Mutations at the interface between a nanobody and a Rhodobacterales protein

A leucine on one strand of the target lies where the first two complementarity-determining regions (CDRs) of the starting nanobody converge. The target is a Tat pathway signal sequence domain protein from Rhodobacterales, or possibly one domain of it. All structures and changes in binding described here come from computation, not measurement.

Target sequence: MLTRSLLIGLAGLSLCVPALADEAPHLSIELNTTDSVEAGCRLTFVVEHNLASDLSDLVFETVLFDASGQVDRLTLFDFGSVPPNRPRVRQFEMADLACTDLSRVLFNGVNACSGEGIDAEMCNDLLKVRSRSEVEVLG

Starting nanobody: EVQLVESGGGLVQPGRSLTLSCAASGFTGIKYPMGWYRQAPGKQRELVAAISSLSTPYADSVKGRFTISRDNAKNSIYLQMNSLRPEDTALYYCAADRIARPDAYWGQGTQVTVSS

Predicted structure:
């Protein structure tokens, strides 16, 4: 009677668990709504990032375009301090600009972006923009 | 406090040149985009030219005739206006804009009148 010894070769299937865990680094700015107000147009942004530390100073140069596509103004949007992985809402009121006269917002570059291990080039490179409104957002 | 003071406005004949100046004070290490805006009677204020470290956009109506410049050492911007036309007649404002607060910083304005 021959006893067959089954050598079960444990090839260690170290399953790299598919990484759902860590997203690529990003900095997201969404124009969520525009609201007509007496003084002009109020822009509501949602800001979120997954960088390693707080952004202590997040400021973008922006270009606003009117309904004809001509530059209306060049301004700074100061998002202030933004902690990682916690969305923040920031609102800006554009004086002397009706919402119907605003066609596009261009995030033209970082004026300031600071945090531990974070610099302006990183913030420029990681920026993703979107719009839930009829106003186009570019970056 | 930020203060902007315009100068250099006046009455000029069509086809002539004028230079506007804007001196800024009270900035605390932040480099504001700055610009020239104009408002003619009964019209909305419009951008003429803006300047930052990244760009210098112009209104289409002034391209090739007007030039904006900045002297960081004097904390000033300038608008060189060549080939002036009657439609350039307006009150010209200097502005520096940072929107974390509800307002931009504006000067008092300087009048430019182009007529024969």
């Amino acid at each position: 009677m021959l006893t067959r010894s089954l050598l079960i070769g444990l090839a260690g299937l170290s399953l790299c668990v598919p990484a759902l865990a860590d997203e690529a680094p990003h900095l997201s700015i969404e124009l969520n709504t525009t609201d007509s107000v007496e003084a002009g147009c109020r822009l509501t942004f949602v800001v979120e990032h997954n960088l390693a530390s707080d952004l202590s100073d997040l400021v973008f140069e922006t270009v606003l375009f009117d309904a004809s596509g001509q530059v209306d103004r060049l301004t700074l949007f100061d998002f202030g301090s933004v902690p990682p992985n916690r969305p923040r809402v920031r609102q800006f009121e554009m004086a002397d600009l009706a919402c119907t006269d605003l066609s596009r917002v261009l995030f033209n570059g970082v004026n300031a972006c600071s945090g531990e291990g974070i610099d302006a080039e990183m913030c420029n490179d990681l920026l993703k923009v979107r719009s839930r409104s009829e106003v186009e957002v570019l970056g | 406090e930020v203060q902007l003071v315009e100068s250099g406005g006046g009455l000029v004949q069509p086809g002539r040149s004028l230079t506007l100046s804007c001196a800024a004070s009270g900035f605390t290490g932040i480099k504001y985009p700055m610009g020239w805006y104009r408002q003619a009677p009964g019209k909305q204020r419009e951008l003429v030219a803006a300047i930052s470290s990244l760009s210098t956009p112009y209104a289409d109506s002034v391209k090739g005739r007007f030039t904006i410049s900045r002297d960081n050492a004097k904390n000033s911007i300038y608008l060189q206006m060549n080939s002036l036309r009657p439609e350039d007649t307006a009150l010209y404002y200097c502005a520096a804009d940072r929107i974390a607060r509800p307002d931009a910083y504006w000067g008092q304005g300087t009048q430019v009148t182009v007529s024969s």

Numbering runs sequentially along each chain, not by an antibody scheme, and residues are the binder's unless labelled as the target's. The leucine is target L74. Nearby, CDR2 hydrogen bonds to target E61, while CDR3 pairs with the backbone of target L76 and D78.

A50→V + I99→M ranks about level with the start, which remains the running best. In CDR2, V50 rests on target L74 as alanine does. In CDR3, methionine gives up isoleucine's backbone pairing and its packing against target F77, F92 and M94. The contacts do not explain why this costs so little.

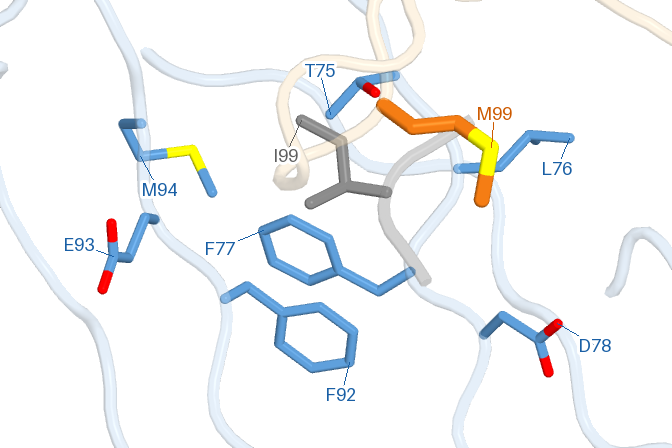
I99→M beside target T75 to D78, F92 and M94, with the old side chain gray, the new one orange and target residues blue. In every panel, a dashed line is a polar contact in that particular model; a bond that most other predictions lack is treated as absent in the text.

A59→K + R98→K is predicted to be tolerated, without gain, and is not kept. CDR2 position 59 only grazes target Q70 either way. In CDR3, lysine loses arginine's packing on target L76 but retains the salt bridge to target D78, suggesting that charge is what matters most here.

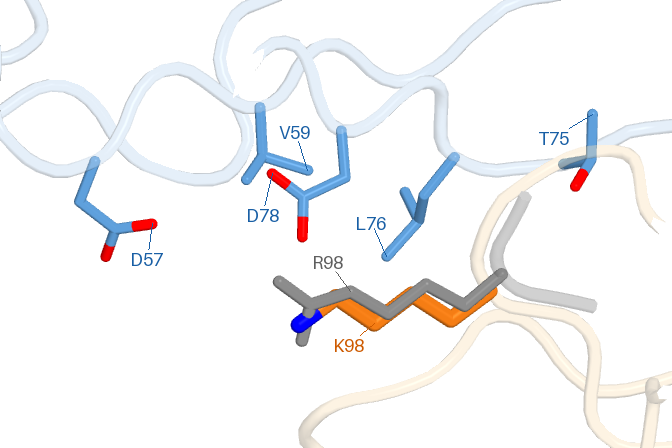
R98→K with target V59, L76 and D78.

K31→L + A59→Y ranks worse. CDR1 position 31 loses its faint contact with target L76 and N111, while tyrosine settles against target Q70. A leucine left without a partner may be unfavorable, but either mutation could be responsible.

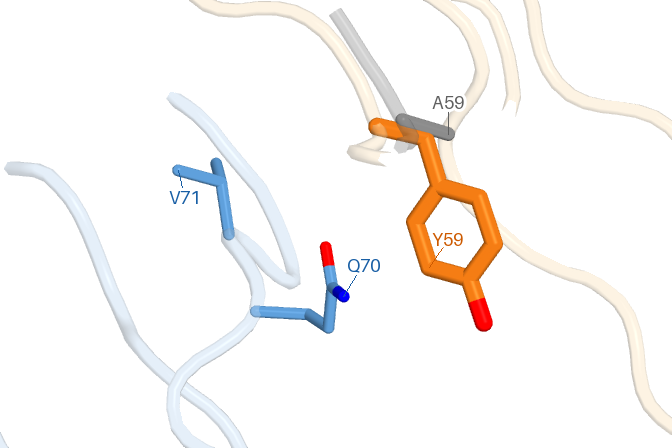
A59→Y next to target Q70 and V71.

S52→R + I99→W is a far poorer predicted binder. No reliable bound arrangement emerges, so its contacts are unknown. Beforehand, S52 in CDR2 hydrogen bonds to target E61 and I99 lies against a hydrophobic patch; one or both sites may lack room for so large a replacement.

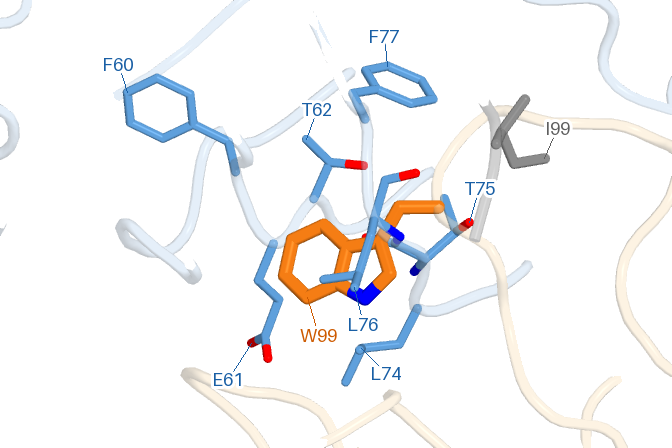
I99→W, superimposed on the earlier design's pose, near target E61 and L74 to F77.

With D97→S + I99→V, both in CDR3, the modelled interface improves, and this becomes the running best. Serine keeps aspartate's hydrogen bond and packing with target T75 and adds a backbone hydrogen bond to it. Valine preserves isoleucine's packing and backbone pairing, as suits another beta-branched, strand-favoring residue. The gain may come from the added bond or from shedding a negative charge near an acidic surface, though neither mutation is tested alone.

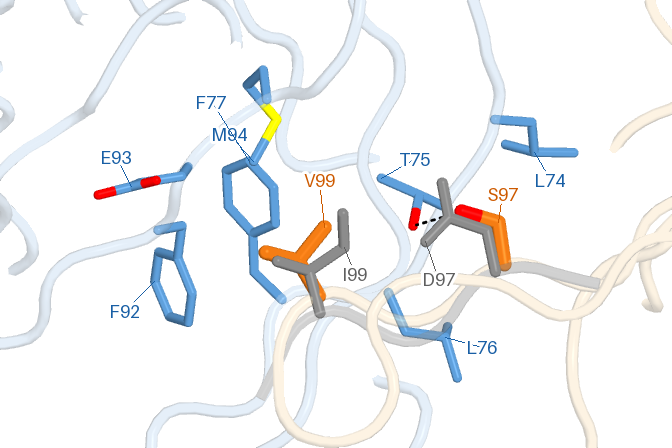
D97→S + I99→V against target T75, F77, F92 and M94.

K31→R + S52→N ranks far worse than the new running best, and its placement on the target is uncertain. In the parent, K31 makes a backbone hydrogen bond to target N111, and S52 bonds to target E61. A second setback involving position 52 hints that its small hydroxyl group is hard to replace.

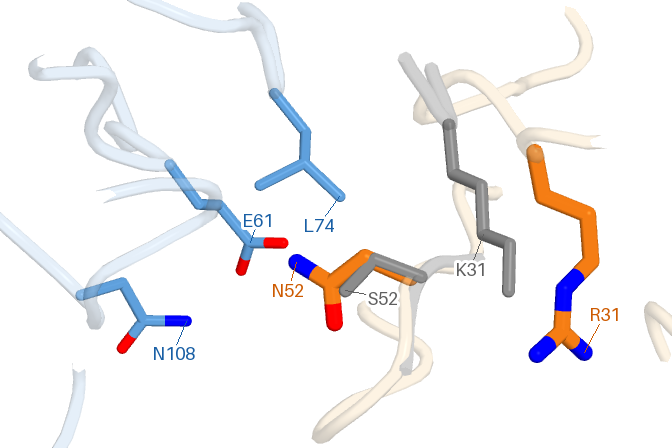
K31→R + S52→N, overlaid on the earlier design's pose, with target E61, L74 and N108.

S52→R + P57→M is predicted to be severely damaging, again without a dependable model of the complex. These CDR2 mutations remove both the serine that bonds to target E61 and the proline that covers target V71 and L74. Crowding at position 52 is plausible, although methionine may contribute.

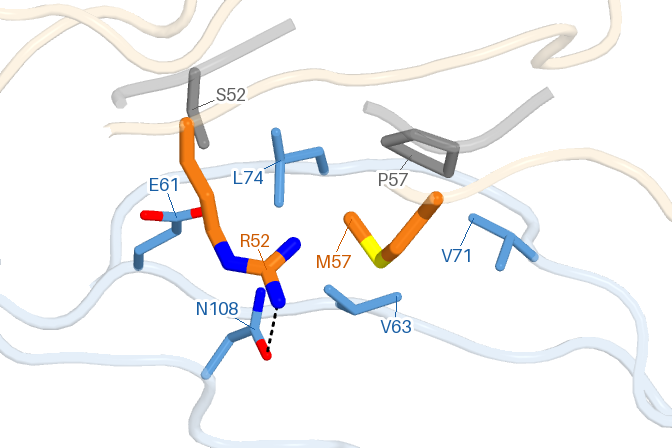
S52→R + P57→M near target E61, V63, V71 and L74.

The modelled interaction gets weaker with P33→A + L54→V. Alanine in CDR1 still meets target L74, T75 and L76, and valine in CDR2 still meets target E61 and G109. Elsewhere, hydrogen bonding to target N111 passes from K31 to S53, and P57 leaves target V71. These shifts offer no clear cause.

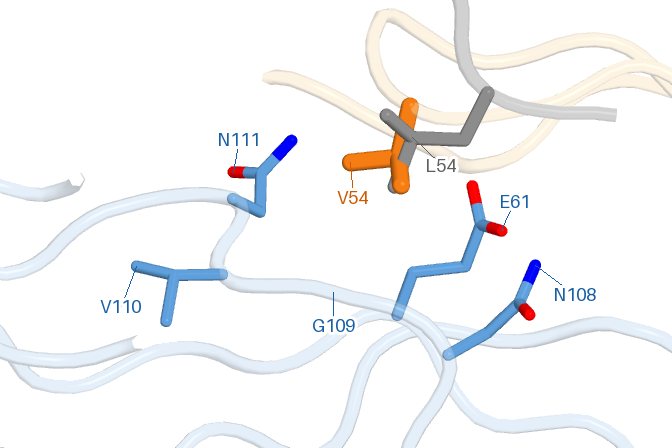
L54→V beside target E61, G109 and N111.

S55→L + S97→I is a poorer predicted binder. S55 in CDR2 hydrogen bonds to target E61 and N108, which leucine merely brushes. I97 gains backbone pairing with target L76 but loses the side-chain bond to target T75. Both mutations take a hydroxyl away from polar partners, which probably accounts for the decline.

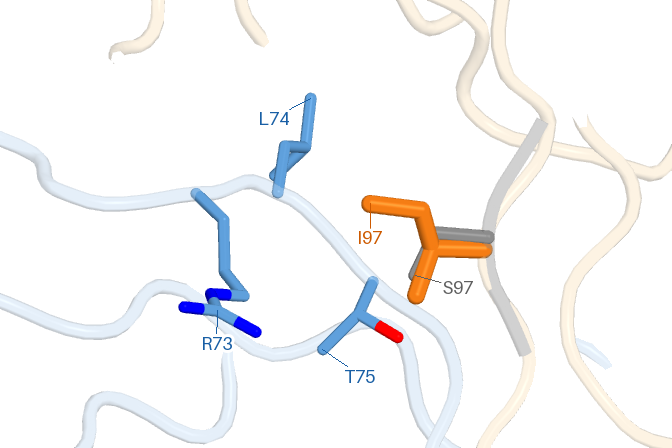
S97→I alongside target R73, L74 and T75.

S53→R + A100→P ranks far better, and both mutations are carried forward. CDR2 position 53 has no stable contact before or after, and CDR3 position 100 stays against target D78. Around them, Y32, S97 and V99 gain packing on target L76, while P33 and S97 lose contacts with target T75. Direct contacts hardly explain so large a gain; proline may stiffen the loop, and arginine may complement the target's negative charge.

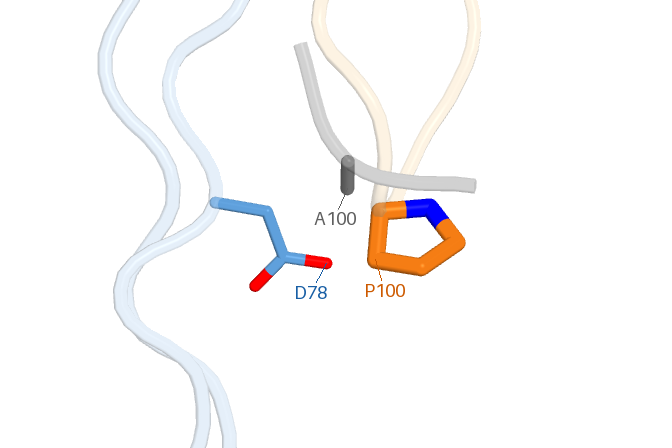
A100→P next to target D78.

The modelled interface deteriorates with L54→V + P57→V. V57 retains proline's contacts with target V71 and L74, but the shorter V54 loses target G109 and scarcely reaches target E61. Both designs containing V54 have now fallen behind, which suggests that leucine's extra length is useful.

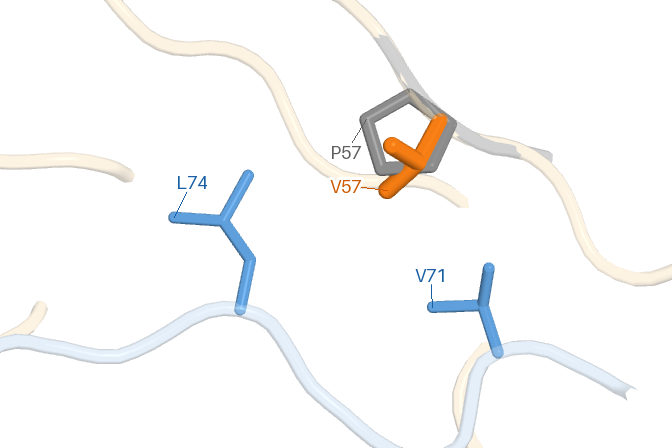
P57→V against target V71 and L74.

S55→Q + V99→H makes the modelled interaction much weaker. Glutamine keeps the bond to target E61 but not that to target N108. Where valine in this parent rests on target L76 and D78, histidine pairs with their backbone, bonds to target T75 and reaches target F77, F92 and M94. However, Y32 and S97 come off target L76, and P100 off target D78. Accommodating a polar ring may disturb the surrounding fit.

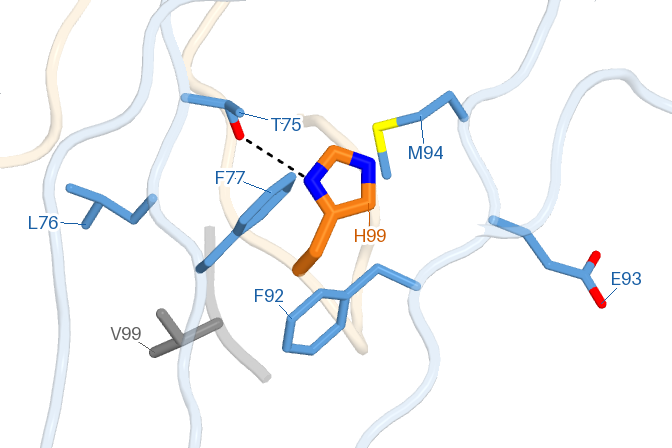
V99→H, with the old binder superimposed on the new pose, among target T75, F77, F92 and M94.

P33→M + A59→H ranks far worse. Methionine extends proline's contacts with target L74 and L76 to target E61 and T75, and histidine leans on target Q70. Meanwhile K31 loses its bond to target N111, and Y32 and S97 part from target L76. Bulk at position 33 may displace its neighbours.

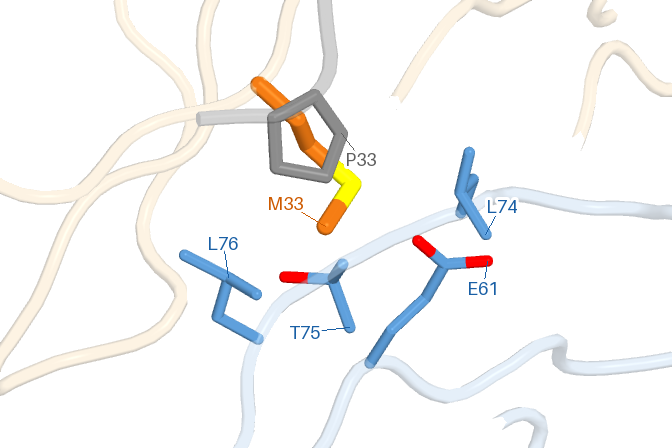
P33→M facing target E61, L74, T75 and L76.

P33→A + P57→V is predicted to be advantageous and becomes the running best. Each residue keeps the contacts of the proline it replaces, with A33 adding target T75 and V57 adding the hydrophobic target V63. S52 and R53 also engage target E61 more closely. Each mutation ranks worse when paired with L54→V, implicating V54 in those earlier results, although the parent also differs for A33.

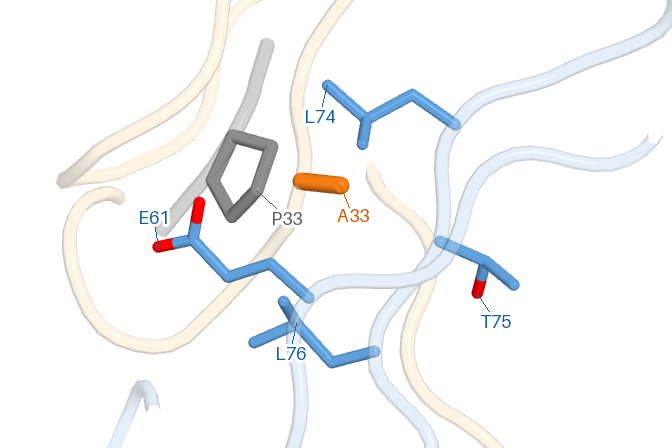
P33→A facing target E61, L74, T75 and L76.

With I51→F + R98→L, the modelled interface deteriorates sharply. CDR2 position 51 remains at the fringe of target L74. Leucine at 98 forfeits arginine's salt bridge to target D78 and its packing on target V59 and L76. Since lysine is tolerated there, the lost charge is a likely cause, though phenylalanine could also strain the nanobody.

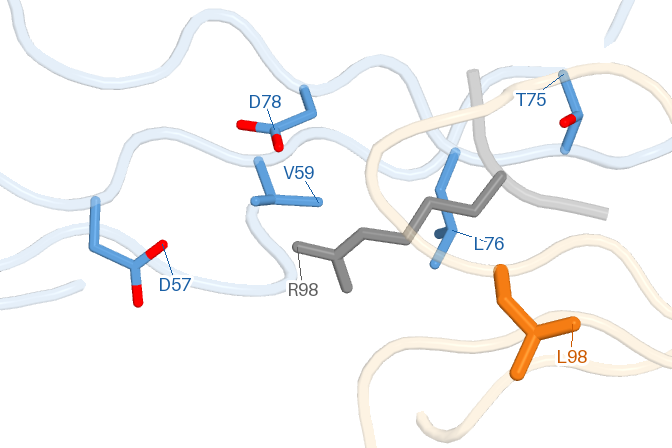
R98→L with target V59, L76 and D78.

R53→D + V99→L is a poorer predicted binder. R53 by now makes a backbone hydrogen bond to target E61 and bonds to the backbone of target V110 and N111. Aspartate loses these, and S55 and V57 also shed contacts. As L99 reproduces valine's interactions, the likelier problem is an acid placed near target E61.

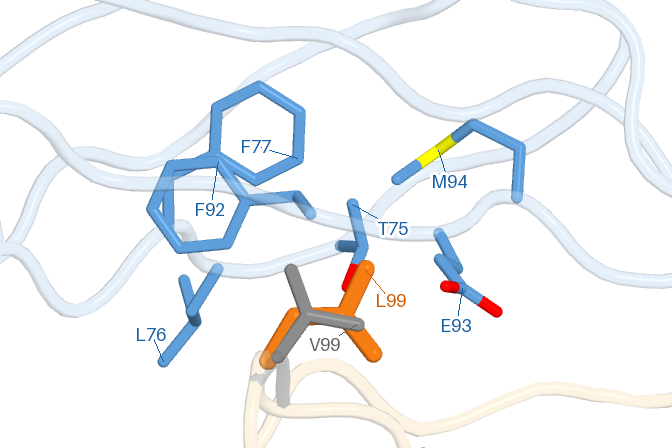
V99→L among target F77, F92 and M94.

I51→P + S97→E is predicted to be damaging. Glutamate still lies against target T75 but lacks serine's hydrogen bond to it. Position 51 stays marginal to target L74, yet proline may reshape CDR2, since S52 and L54 each lose an interaction with target E61.

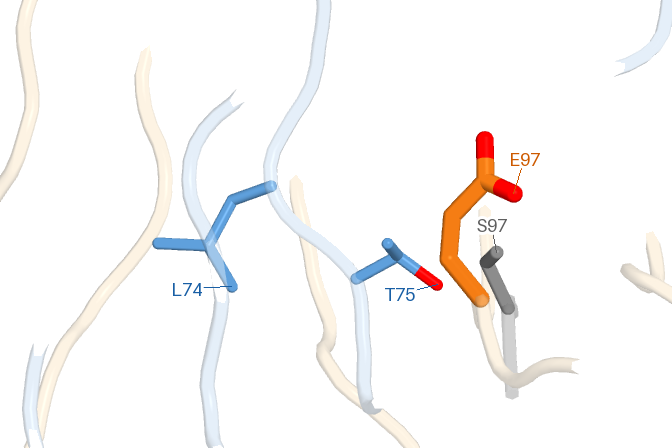
S97→E beside target L74 and T75.

V99→N + P100→W ranks worse. Asparagine gains a hydrogen bond to target T75 but loses backbone pairing with target D78, and it sets a polar amide against the hydrophobic patch. Tryptophan stays on target D78 while exchanging target F92 for target R90. Together they may loosen the fit of CDR3 along the strand.

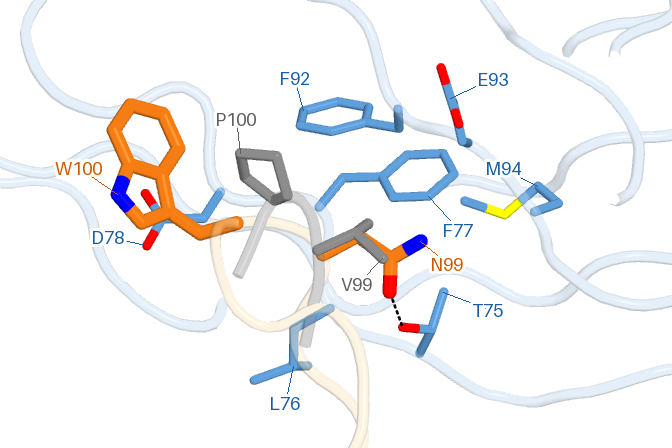
V99→N + P100→W with target T75 to D78, F92 and M94.

The best design overall combines D97→S + I99→V, S53→R + A100→P and P33→A + P57→V. It ranks far better than the start, and its interface is predicted with confidence.

Final nanobody: EVQLVESGGGLVQPGRSLTLSCAASGFTGIKYAMGWYRQAPGKQRELVAAISRLSTVYADSVKGRFTISRDNAKNSIYLQMNSLRPEDTALYYCAASRVPRPDAYWGQGTQVTVSS

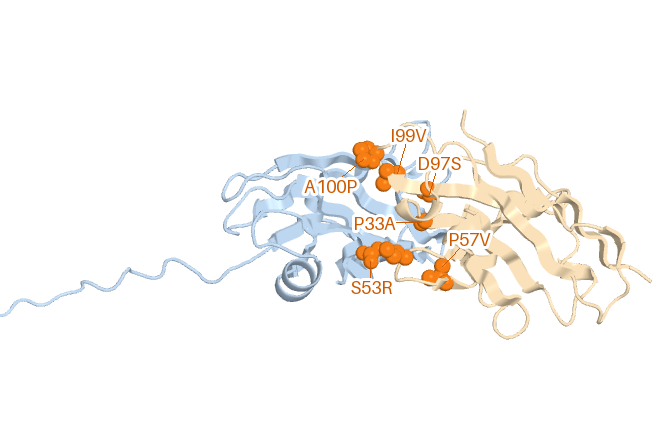
The whole final complex, with the target pale blue, the binder pale orange and side chains that differ from the start as orange spheres.

The predictions favor a binder whose CDR3 follows the strand from target T75 to D78. That means a small hydroxyl at 97 for target T75, a positive charge at 98 for target D78, and proline at 100. Position 99 suits a compact hydrophobic residue such as valine, which pairs with the strand's backbone while covering target F77, F92 and M94. In CDR2, they favor serines at 52 and 55, arginine at 53 and leucine at 54, all gathered around target E61. Small nonpolar residues at 33, 50 and 57 cover target L74, while the framework adds L47 against target V71 and D72 and a salt bridge from R45 to target D96.

The poorer predicted binders carry larger residues at 52 or 55, bulk at 33, a shortened side chain at 54, an acid at 53, no hydroxyl at 97, no charge at 98, or an aromatic or polar residue at 99. These are the changes to avoid, although each preference remains an inference because every design alters two positions at once.